# Nanobody side chains at the surface of a DUF86 domain-containing protein

The target is a DUF86 domain-containing protein from unclassified Deltaproteobacteria.

Target sequence: MNKQPEKYFEHMLLAIEEIESYVDGYSHQQFIRDSKTISAVIRQLEIVGEAAGRIPKNIVSDSPVPWEKIIGMRHKLIHDYFGVDVEVVWKTITEGLEPLKKYLRQKLS

Starting nanobody, numbered sequentially along the chain: EVQLVESGGGLVQAGESLRLSCAASGSIANALMVGWYRQPPGKQREGVAAIQVNGKIIYAESVKGRFAISKANAKNTVYLQMNSLRPEDTAVYYCKVQLDSGNYWGQGTQVTVSS

Predicted structure:
């Protein structure tokens, strides 16, 4: 059965766009004090990681971001008994998603 | 700014059950994490059970199948159902809640399990 990676690329891109919508106009201080928005962002990042895991590795071998790090992203955001590392979440969404988003748009063009 | 008060601890015999409650003075509906921890006599505090931000529940290996964590948002309360208690479960039990304003701990409730 042939996998159709375009739908998983689309899921990832939509999730990134939802994140950008959630935090549009936010400062760092506004973000770290908004647990509802933090929770929503984390759920979208989990969607990104799960969809990334559904794509055959050979299809994304040209990714500028190591694909295994995208799949395993939640481990860096959520620490077992210590909770959410809100600073890592902020760094991920402000510094880490742009290369991935550009790559996804390329794969869908 | 949020206070947590644990209750439900006490002295019980091995094999019995206890239900711990942790009442929060404010909303926990949007908590990034809620959890139960314990400090056995002479040992460091250790994690027991947690509900992570995505709703995933984790348990320490030593309590899997015996303990159950739950959260009632309408009551701003976190619970720990403890079944089949063992003397090794003897500890001060603490709840923790992570909110946007920080991490909050309760003062603890003693659980003592006699053989």
């Amino acid at each position: 059965m042939n996998k159709q990676p375009e739908k998983y690329f689309e899921h990832m891109l939509l999730a990134i766009e939802e994140i950008e919508s959630y935090v549009d106009g936010y400062s760092h201080q506004q973000f770290i004090r908004d647990s509802k928005t933090i929770s929503a962002v984390i759920r979208q990042l989990e969607i990104v990681g799960e969809a990334a895991g559904r794509i055959p590795k050979n299809i994304v071998s040209d990714s500028p971001v190591p694909w295994e790090k995208i799949i395993g992203m939640r481990h860096k955001l959520i620490h077992d008994y210590f909770g959410v590392d809100v600073e890592v979440v902020w760094k991920t969404i402000t510094e880490g998603l742009e290369p991935l988003k550009k790559y996804l748009r390329q794969k869908l063009s | 700014e949020v206070q947590l008060v644990e209750s439900g601890g006490g002295l019980v015999q091995a094999g019995e059950s206890l239900r711990l409650s942790c009442a929060a003075s404010g909303s926990i509906a949007n908590a990034l994490m809620v959890g139960w921890y314990r400090q056995p006599p002479g040992k460091q505090r250790e994690g027991v059970a947690a509900i992570q931000v995505n709703g995933k529940i984790i348990y320490a290996e030593s309590v899997k199948g015996r303990f159950a964590i739950s959260k009632a948002n309408a009551k701003n309360t976190v619970y720990l159902q403890m079944n089949s208690l063992r003397p090794e479960d003897t500890a001060v039990y603490y709840c923790k809640v992570q909110l946007d304003s920080g991490n909050y701990w309760g003062q603890g409730t003693q659980v003592t399990v006699s053989s």

All structures here are predicted, and statements about binding come from computed assessments of their interfaces, not from measurement.

## The Ser35 helix and the Tyr81 loop

The first step changes the binder's leucine 32 to glutamine and lysine 56 to tyrosine, and is predicted to weaken binding greatly. In the starting design, Leu32 of CDR1 lies against the target's Ser35, Ile38 and Val84, while Lys56 of CDR2 sits near the similarly charged target Arg74. The variant cannot be placed reliably. A polar amide may suit Leu32's largely nonpolar site poorly, though either edit could be responsible. The starting design remains the template, the best design so far and the basis for further edits.

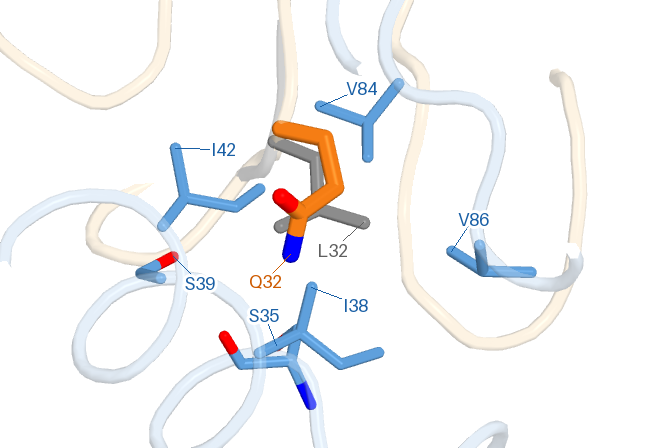
Leucine 32 to glutamine, overlaid on the earlier pose near target Ser35, Ile38 and Val84, with the old side chain gray, the new one orange and target residues blue. Only one of the repeated predictions is pictured each time, with dashes for its possible hydrogen bonds; the text follows the consensus of the predictions, so the two can differ.

Changing glutamine 52 to alanine and aspartate 100 to glycine is predicted to strengthen binding. In CDR2, Gln52 hydrogen-bonds to the target's Arg74 and Asp80 backbone and rests on Ile78, whereas Ala52 only grazes Ile78. In CDR3, Asp100 lies against target Arg33, Asp34 and Ser35, whereas Gly100 makes a backbone hydrogen bond to Ser35. The binder's Met33 and Lys96 also gain contact with target Tyr81, though some contacts elsewhere lapse. Smaller residues may let the loops settle more favorably. Both edits enter the template.

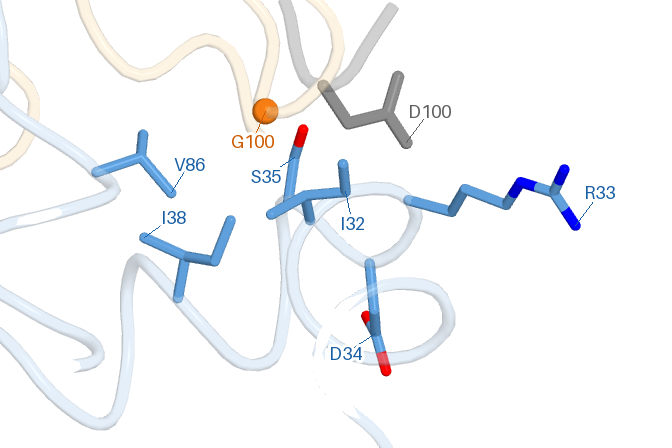
Aspartate 100 to glycine, beside target Arg33, Asp34 and Ser35.

With tyrosine 59 to leucine and leucine 99 to proline, the model predicts much weaker binding. The binder's Tyr59 uses its backbone to hydrogen-bond to target Tyr81, and Leu99 only brushes target Ser35, so these contacts do little to explain why no dependable complex emerges. Proline restricts the backbone and might distort CDR3. Neither edit is kept.

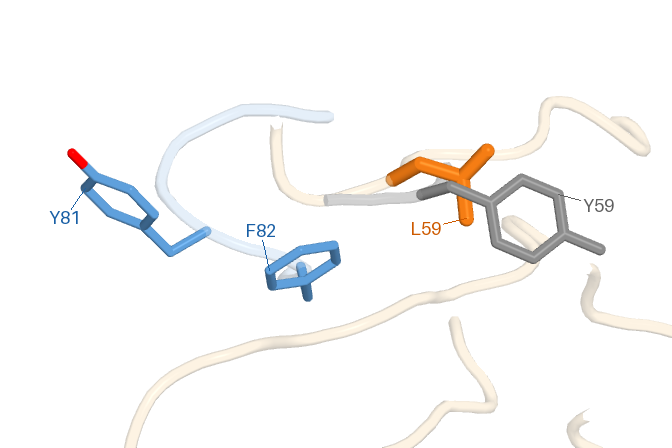
Tyrosine 59 to leucine, near target Tyr81 and Phe82.

The next step, lysine 96 to glutamine with leucine 99 to asparagine, is predicted to weaken binding sharply. Lys96 of the binder's CDR3 donates a hydrogen bond to the backbone of target Tyr81, which the shorter, uncharged glutamine may struggle to reproduce. The variant's position is uncertain, and the edit at 99 may also contribute. The template stands.

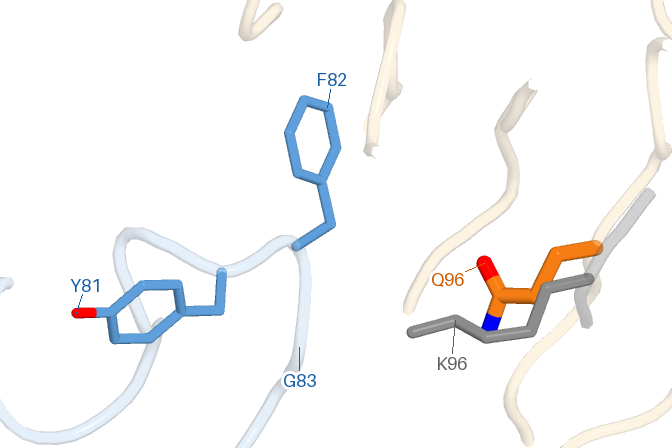
Lysine 96 to glutamine, near target Tyr81, Phe82 and Gly83.

## The surface around Ile78 and Val84

Valine 53 to phenylalanine, together with isoleucine 58 to tyrosine, is predicted to strengthen binding. Both positions belong to CDR2. Val53 covers the target's Ser39 and Ile42, and Phe53 extends that coverage to Ile78 and Val84. Tyr58 keeps the isoleucine's contacts with target Asp80 and Tyr81 and also reaches Ile78. The rings plausibly bury more nonpolar surface, outweighing the loss of some contacts between target Tyr81 and binder residues 37, 59 and 60. The pair is carried forward, with the credit undivided.

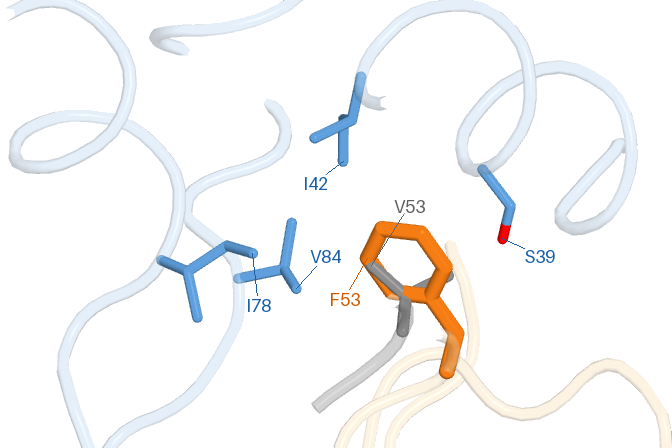
Valine 53 to phenylalanine, among target Ser39, Ile42, Ile78 and Val84.

When methionine 33 goes to isoleucine and glycine 100 to tyrosine, predicted binding weakens greatly. The binder's Met33, in CDR1, lies across target Tyr81 and Gly83, and Gly100 brings its backbone up to target Ser35. Branching at 33 or a bulky ring at 100 could disturb these close approaches, but there is no trustworthy pose in which to check. Both edits are discarded.

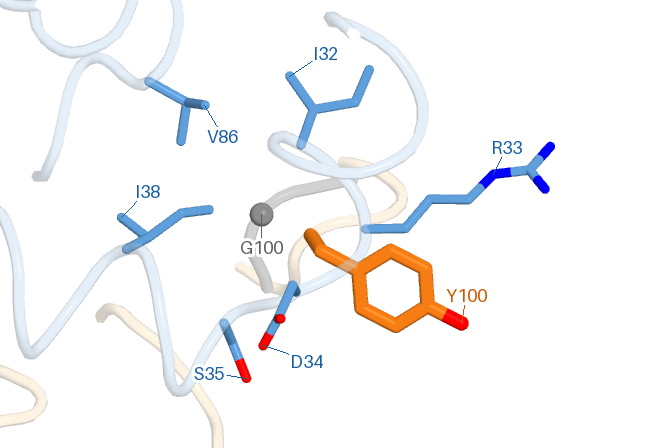
Glycine 100 to tyrosine, beside the target segment from Ile32 to Ser35.

Phenylalanine 53 to leucine with glutamine 98 to aspartate is expected to weaken binding severely. Leucine offers less surface to the target's Ile42, Ile78 and Val84. Gln98, in the binder's CDR3, rests on target Val84 and hydrogen-bonds to its backbone, whereas aspartate is shorter, charged and normally unable to donate a side-chain hydrogen bond. Either loss might explain the unresolved pose, and the template is unchanged.

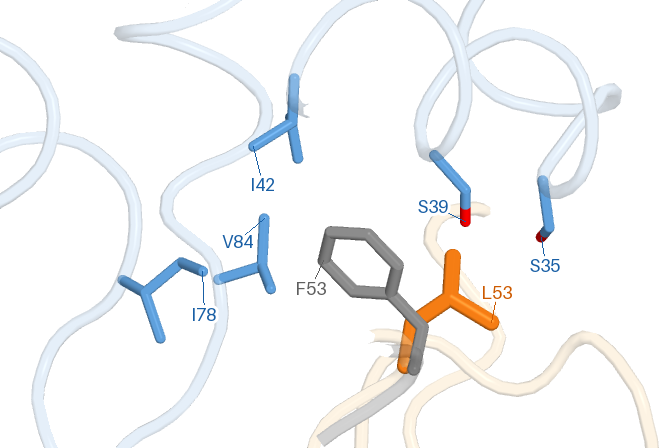
Phenylalanine 53 to leucine, overlaid on the earlier pose near target Ile42, Ile78 and Val84.

A step combining tyrosine 58 to histidine and glutamine 98 to arginine gives a large predicted weakening of binding. No reliable arrangement is found. Histidine offers a smaller ring to the target's Ile78, Asp80 and Tyr81, and arginine brings length and charge to the contact with target Val84. A neutral amide may fit position 98 better than either charge, although neither replacement is tested alone. The edits are dropped.

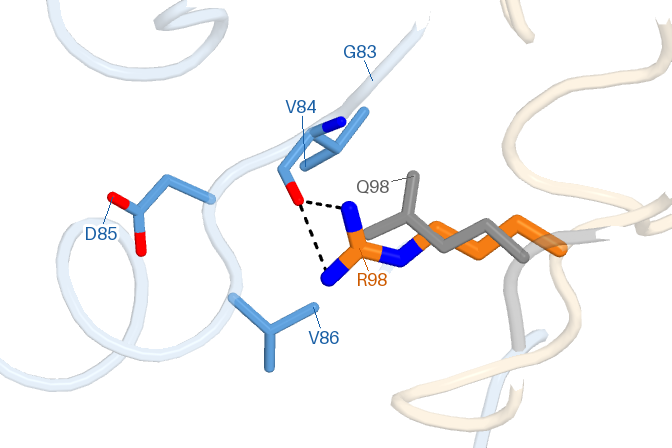
Glutamine 98 to arginine, near target Gly83, Val84 and Asp85.

On its own, methionine 33 to valine is predicted to weaken binding greatly. Val33 still touches the target's Gly83 but no longer reaches Tyr81. The binder's framework residue Tyr37 also loses its hydrogen bond to the Tyr81 backbone and instead leans on target Phe82. Methionine's long, flexible chain appears to fill this space in a way that a short, branched one cannot, and Met33 stays.

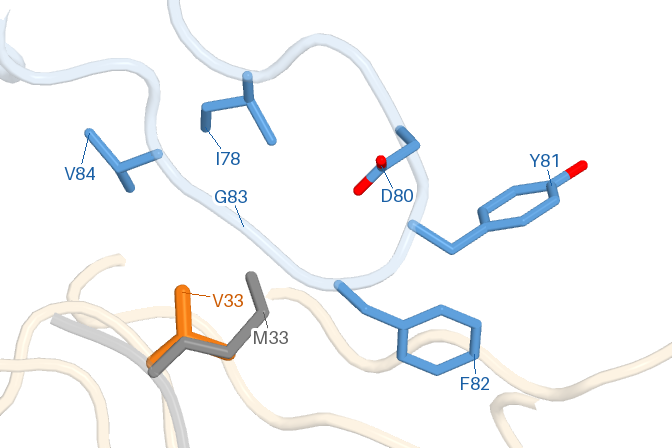
Methionine 33 to valine, near target Tyr81, Phe82 and Gly83.

Phenylalanine 53 to tyrosine, another single edit, is predicted to weaken binding. The ring keeps its contacts with target Ser39, Ile42, Ile78 and Val84 and adds a hydrogen bond to Glu46, but the binder's Met33 loses touch with target Tyr81. The new bond may not repay the cost of taking the hydroxyl out of water, or it may shift the binder. The template retains Phe53.

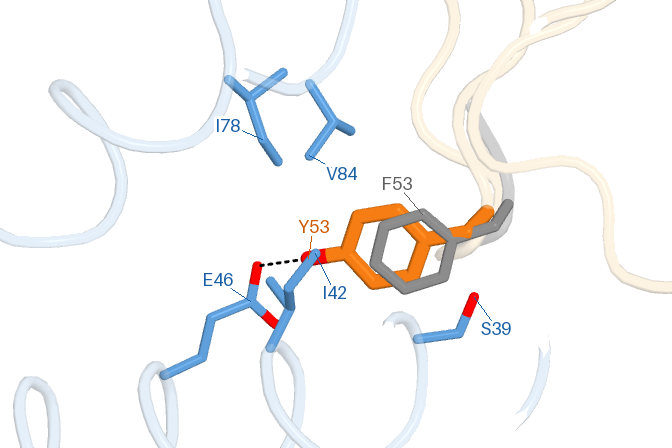
Phenylalanine 53 to tyrosine, near target Ile42, Glu46 and Ile78.

## The contacts with Lys36 and Tyr81

Asparagine 30 to serine with tyrosine 58 to phenylalanine leaves predicted binding about the same. At position 30 in CDR1, both side chains only skim the target's Ser35 and Lys36, with serine also brushing Ser39. Phe58 meets target Ile78, Asp80 and Tyr81 just as tyrosine does, suggesting that the ring matters more than the hydroxyl in this template. Neither edit is adopted.

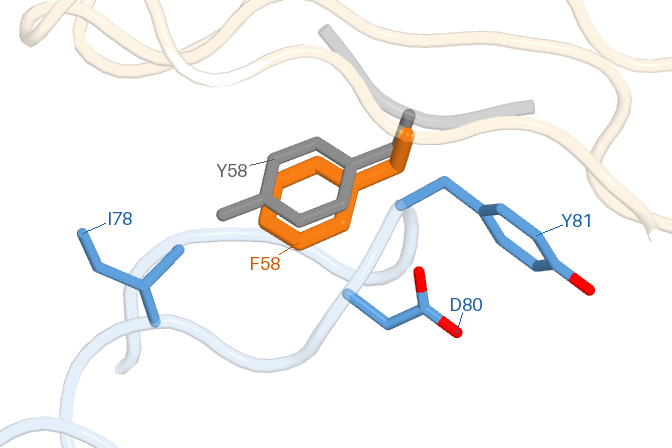
Tyrosine 58 to phenylalanine, against target Ile78, Asp80 and Tyr81.

Weaker binding is predicted for alanine 50 to valine combined with lysine 96 to arginine. Val50, in CDR2, touches target Tyr81 as alanine does. Lys96 in this template hydrogen-bonds to the backbone of target Phe82, and Arg96 bonds to that of Tyr81 as well. The binder's Tyr59 and Ala60 regain backbone bonds to Tyr81, but Met33 loses its contact there. The larger residues may crowd the loop despite the added bonds, and they are not kept.

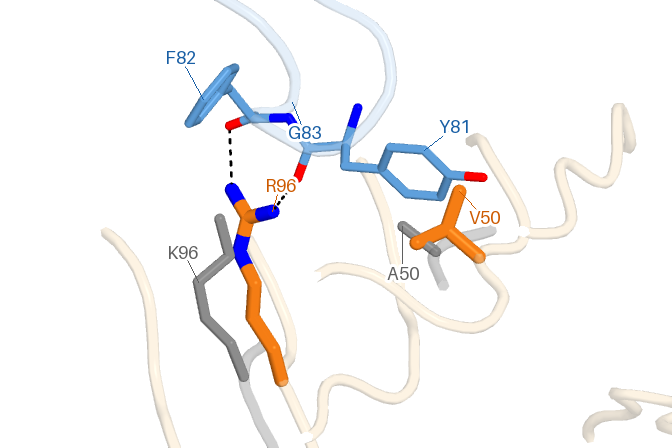
Alanine 50 to valine and lysine 96 to arginine, around target Tyr81, Phe82 and Gly83.

Asparagine 30 to serine, now made alone, has no appreciable effect on predicted binding. Ser30 rests against the target's Lys36, replacing asparagine's glancing contacts with Ser35 and Lys36. The position seems peripheral enough to accept either small polar residue, and the template keeps Asn30.

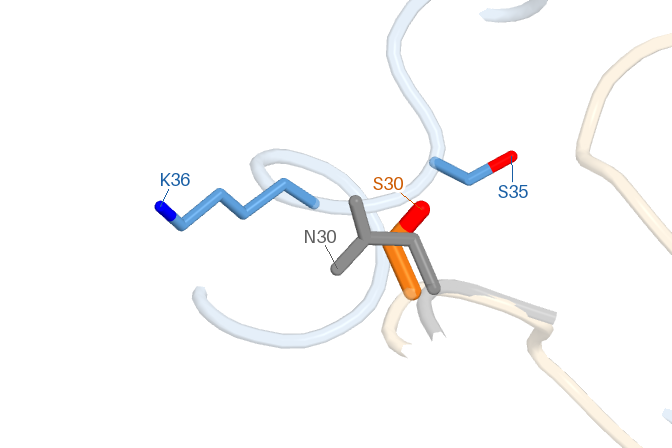
Asparagine 30 to serine, beside target Ser35 and Lys36.

Pairing asparagine 30 to threonine with tyrosine 58 to histidine is predicted to weaken binding. Thr30 sits more closely against target Ser35 and Lys36. His58 keeps target Asp80 and Tyr81 but loses Ile78, and the binder's Lys96 moves its hydrogen bond from the target's Phe82 backbone to that of Tyr81. Reduced coverage of Ile78 is a plausible cause, though threonine's effect is not isolated. The template stays as it is.

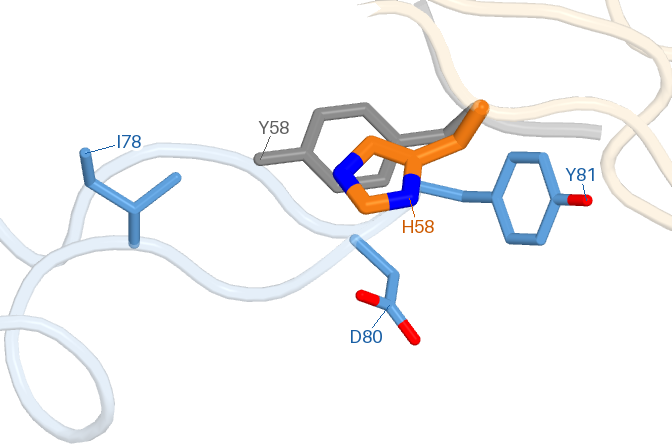
Tyrosine 58 to histidine, near target Ile78, Asp80 and Tyr81.

## The surfaces facing CDR3 and CDR2

Glycine 100 to methionine with serine 101 to phenylalanine is predicted to weaken binding greatly. In the template, Gly100 hydrogen-bonds through its backbone to target Ser35, and Ser101 forms a backbone-to-backbone bond with target Ile32. Large side chains may prevent this close approach to the helix, which would fit the lack of a credible pose. Both are rejected.

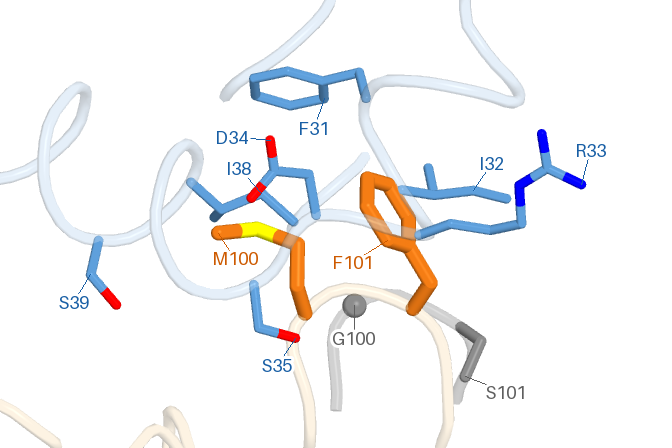
Glycine 100 to methionine and serine 101 to phenylalanine, overlaid on the earlier pose near target Ile32 and Ser35.

For methionine 33 to isoleucine with glycine 100 to asparagine, the prediction is far weaker binding. The model again fails to place the binder with confidence. Isoleucine branches near the backbone, as valine does, and may likewise miss target Tyr81, while asparagine may hinder the backbone bond to target Ser35. The template keeps Met33 and Gly100.

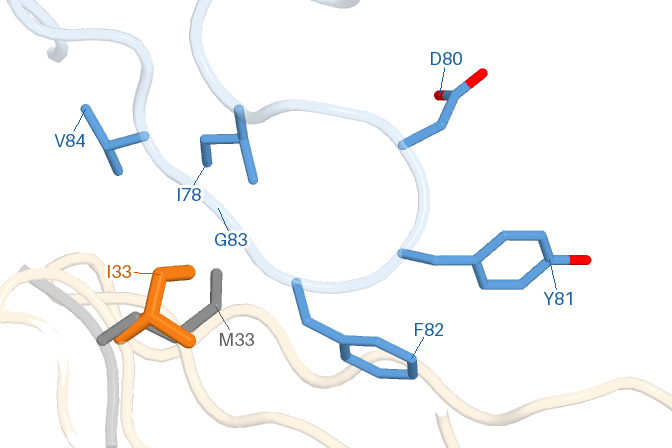
Methionine 33 to isoleucine, near target Tyr81 and Gly83.

Tyrosine 58 to leucine and glycine 100 to aspartate together weaken predicted binding markedly. The edits remove the ring lying on target Ile78, Asp80 and Tyr81 and restore a side chain beside target Ser35, leaving the pose uncertain. The starting design accommodates both Asp100 and an aliphatic residue at 58, so their cost may depend on the surrounding residues. Neither edit is retained.

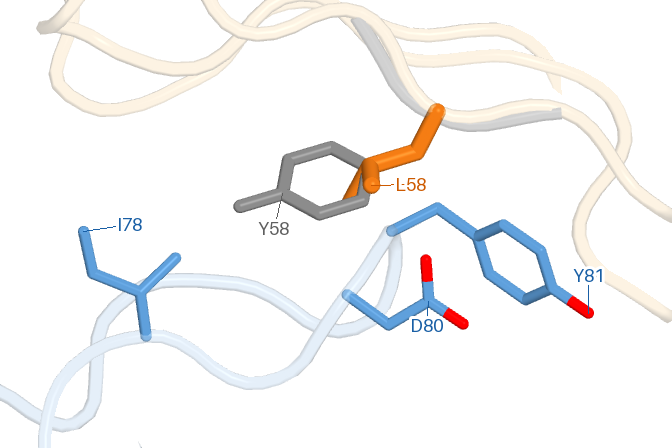
Tyrosine 58 to leucine, overlaid on the earlier pose near target Ile78, Asp80 and Tyr81.

Asparagine 54 to aspartate is predicted to strengthen binding. Asn54, in CDR2, makes only faint contact with the target's Glu46 and Ile78, whereas Asp54 forms a salt bridge with target Arg74. The binder's Lys56 now rests against that arginine, and Tyr58 hydrogen-bonds to it. These gains apparently outweigh the repulsion from the nearby target Glu46, and the edit joins the template.

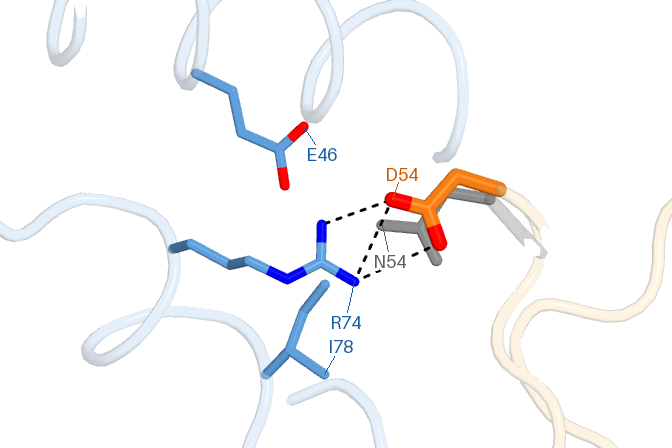
Asparagine 54 to aspartate, near target Glu46, Arg74 and Ile78.

## The complete interface

The best design overall carries Ala52, Phe53, Asp54, Tyr58 and Gly100. Its interface is modelled with confidence, and it is predicted to bind far more strongly than the starting nanobody.

Final sequence: EVQLVESGGGLVQAGESLRLSCAASGSIANALMVGWYRQPPGKQREGVAAIAFDGKIYYAESVKGRFAISKANAKNTVYLQMNSLRPEDTAVYYCKVQLGSGNYWGQGTQVTVSS

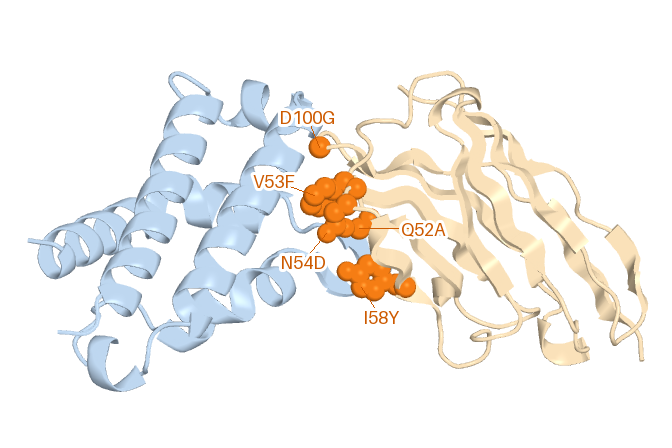
The final complex, with the target pale blue, the binder pale orange and side chains that differ from the start shown as orange spheres.

The predictions favor nonpolar coverage of the target's Ile38, Ile42, Ile78 and Val84, supplied by the binder's Leu32, Phe53 and a six-membered aromatic ring at 58. Beside these, a small residue at 52 and an acid at 54 facing target Arg74 suit CDR2. The target's stretch from Tyr81 to Val84 is best met by a long, flexible Met33 and a small Ala50, with Tyr37, Lys96 and Gln98 hydrogen-bonding to its backbone. Near target Ile32 and Ser35, the binder's Gly100 and Ser101 allow backbone contact, while position 30 accepts asparagine or serine.

The clearest things to avoid are a short, branched residue at binder position 33 and a hydroxyl on the ring at 53, each shown by a single edit. Paired edits also argue, less directly, against a polar residue at 32, histidine or leucine at 58, charge at 98, replacement of Lys96 or Leu99, and bulk at 100 and 101. Added hydrogen bonds do not assure a predicted gain, particularly when Met33 loses its contact with the target's Tyr81.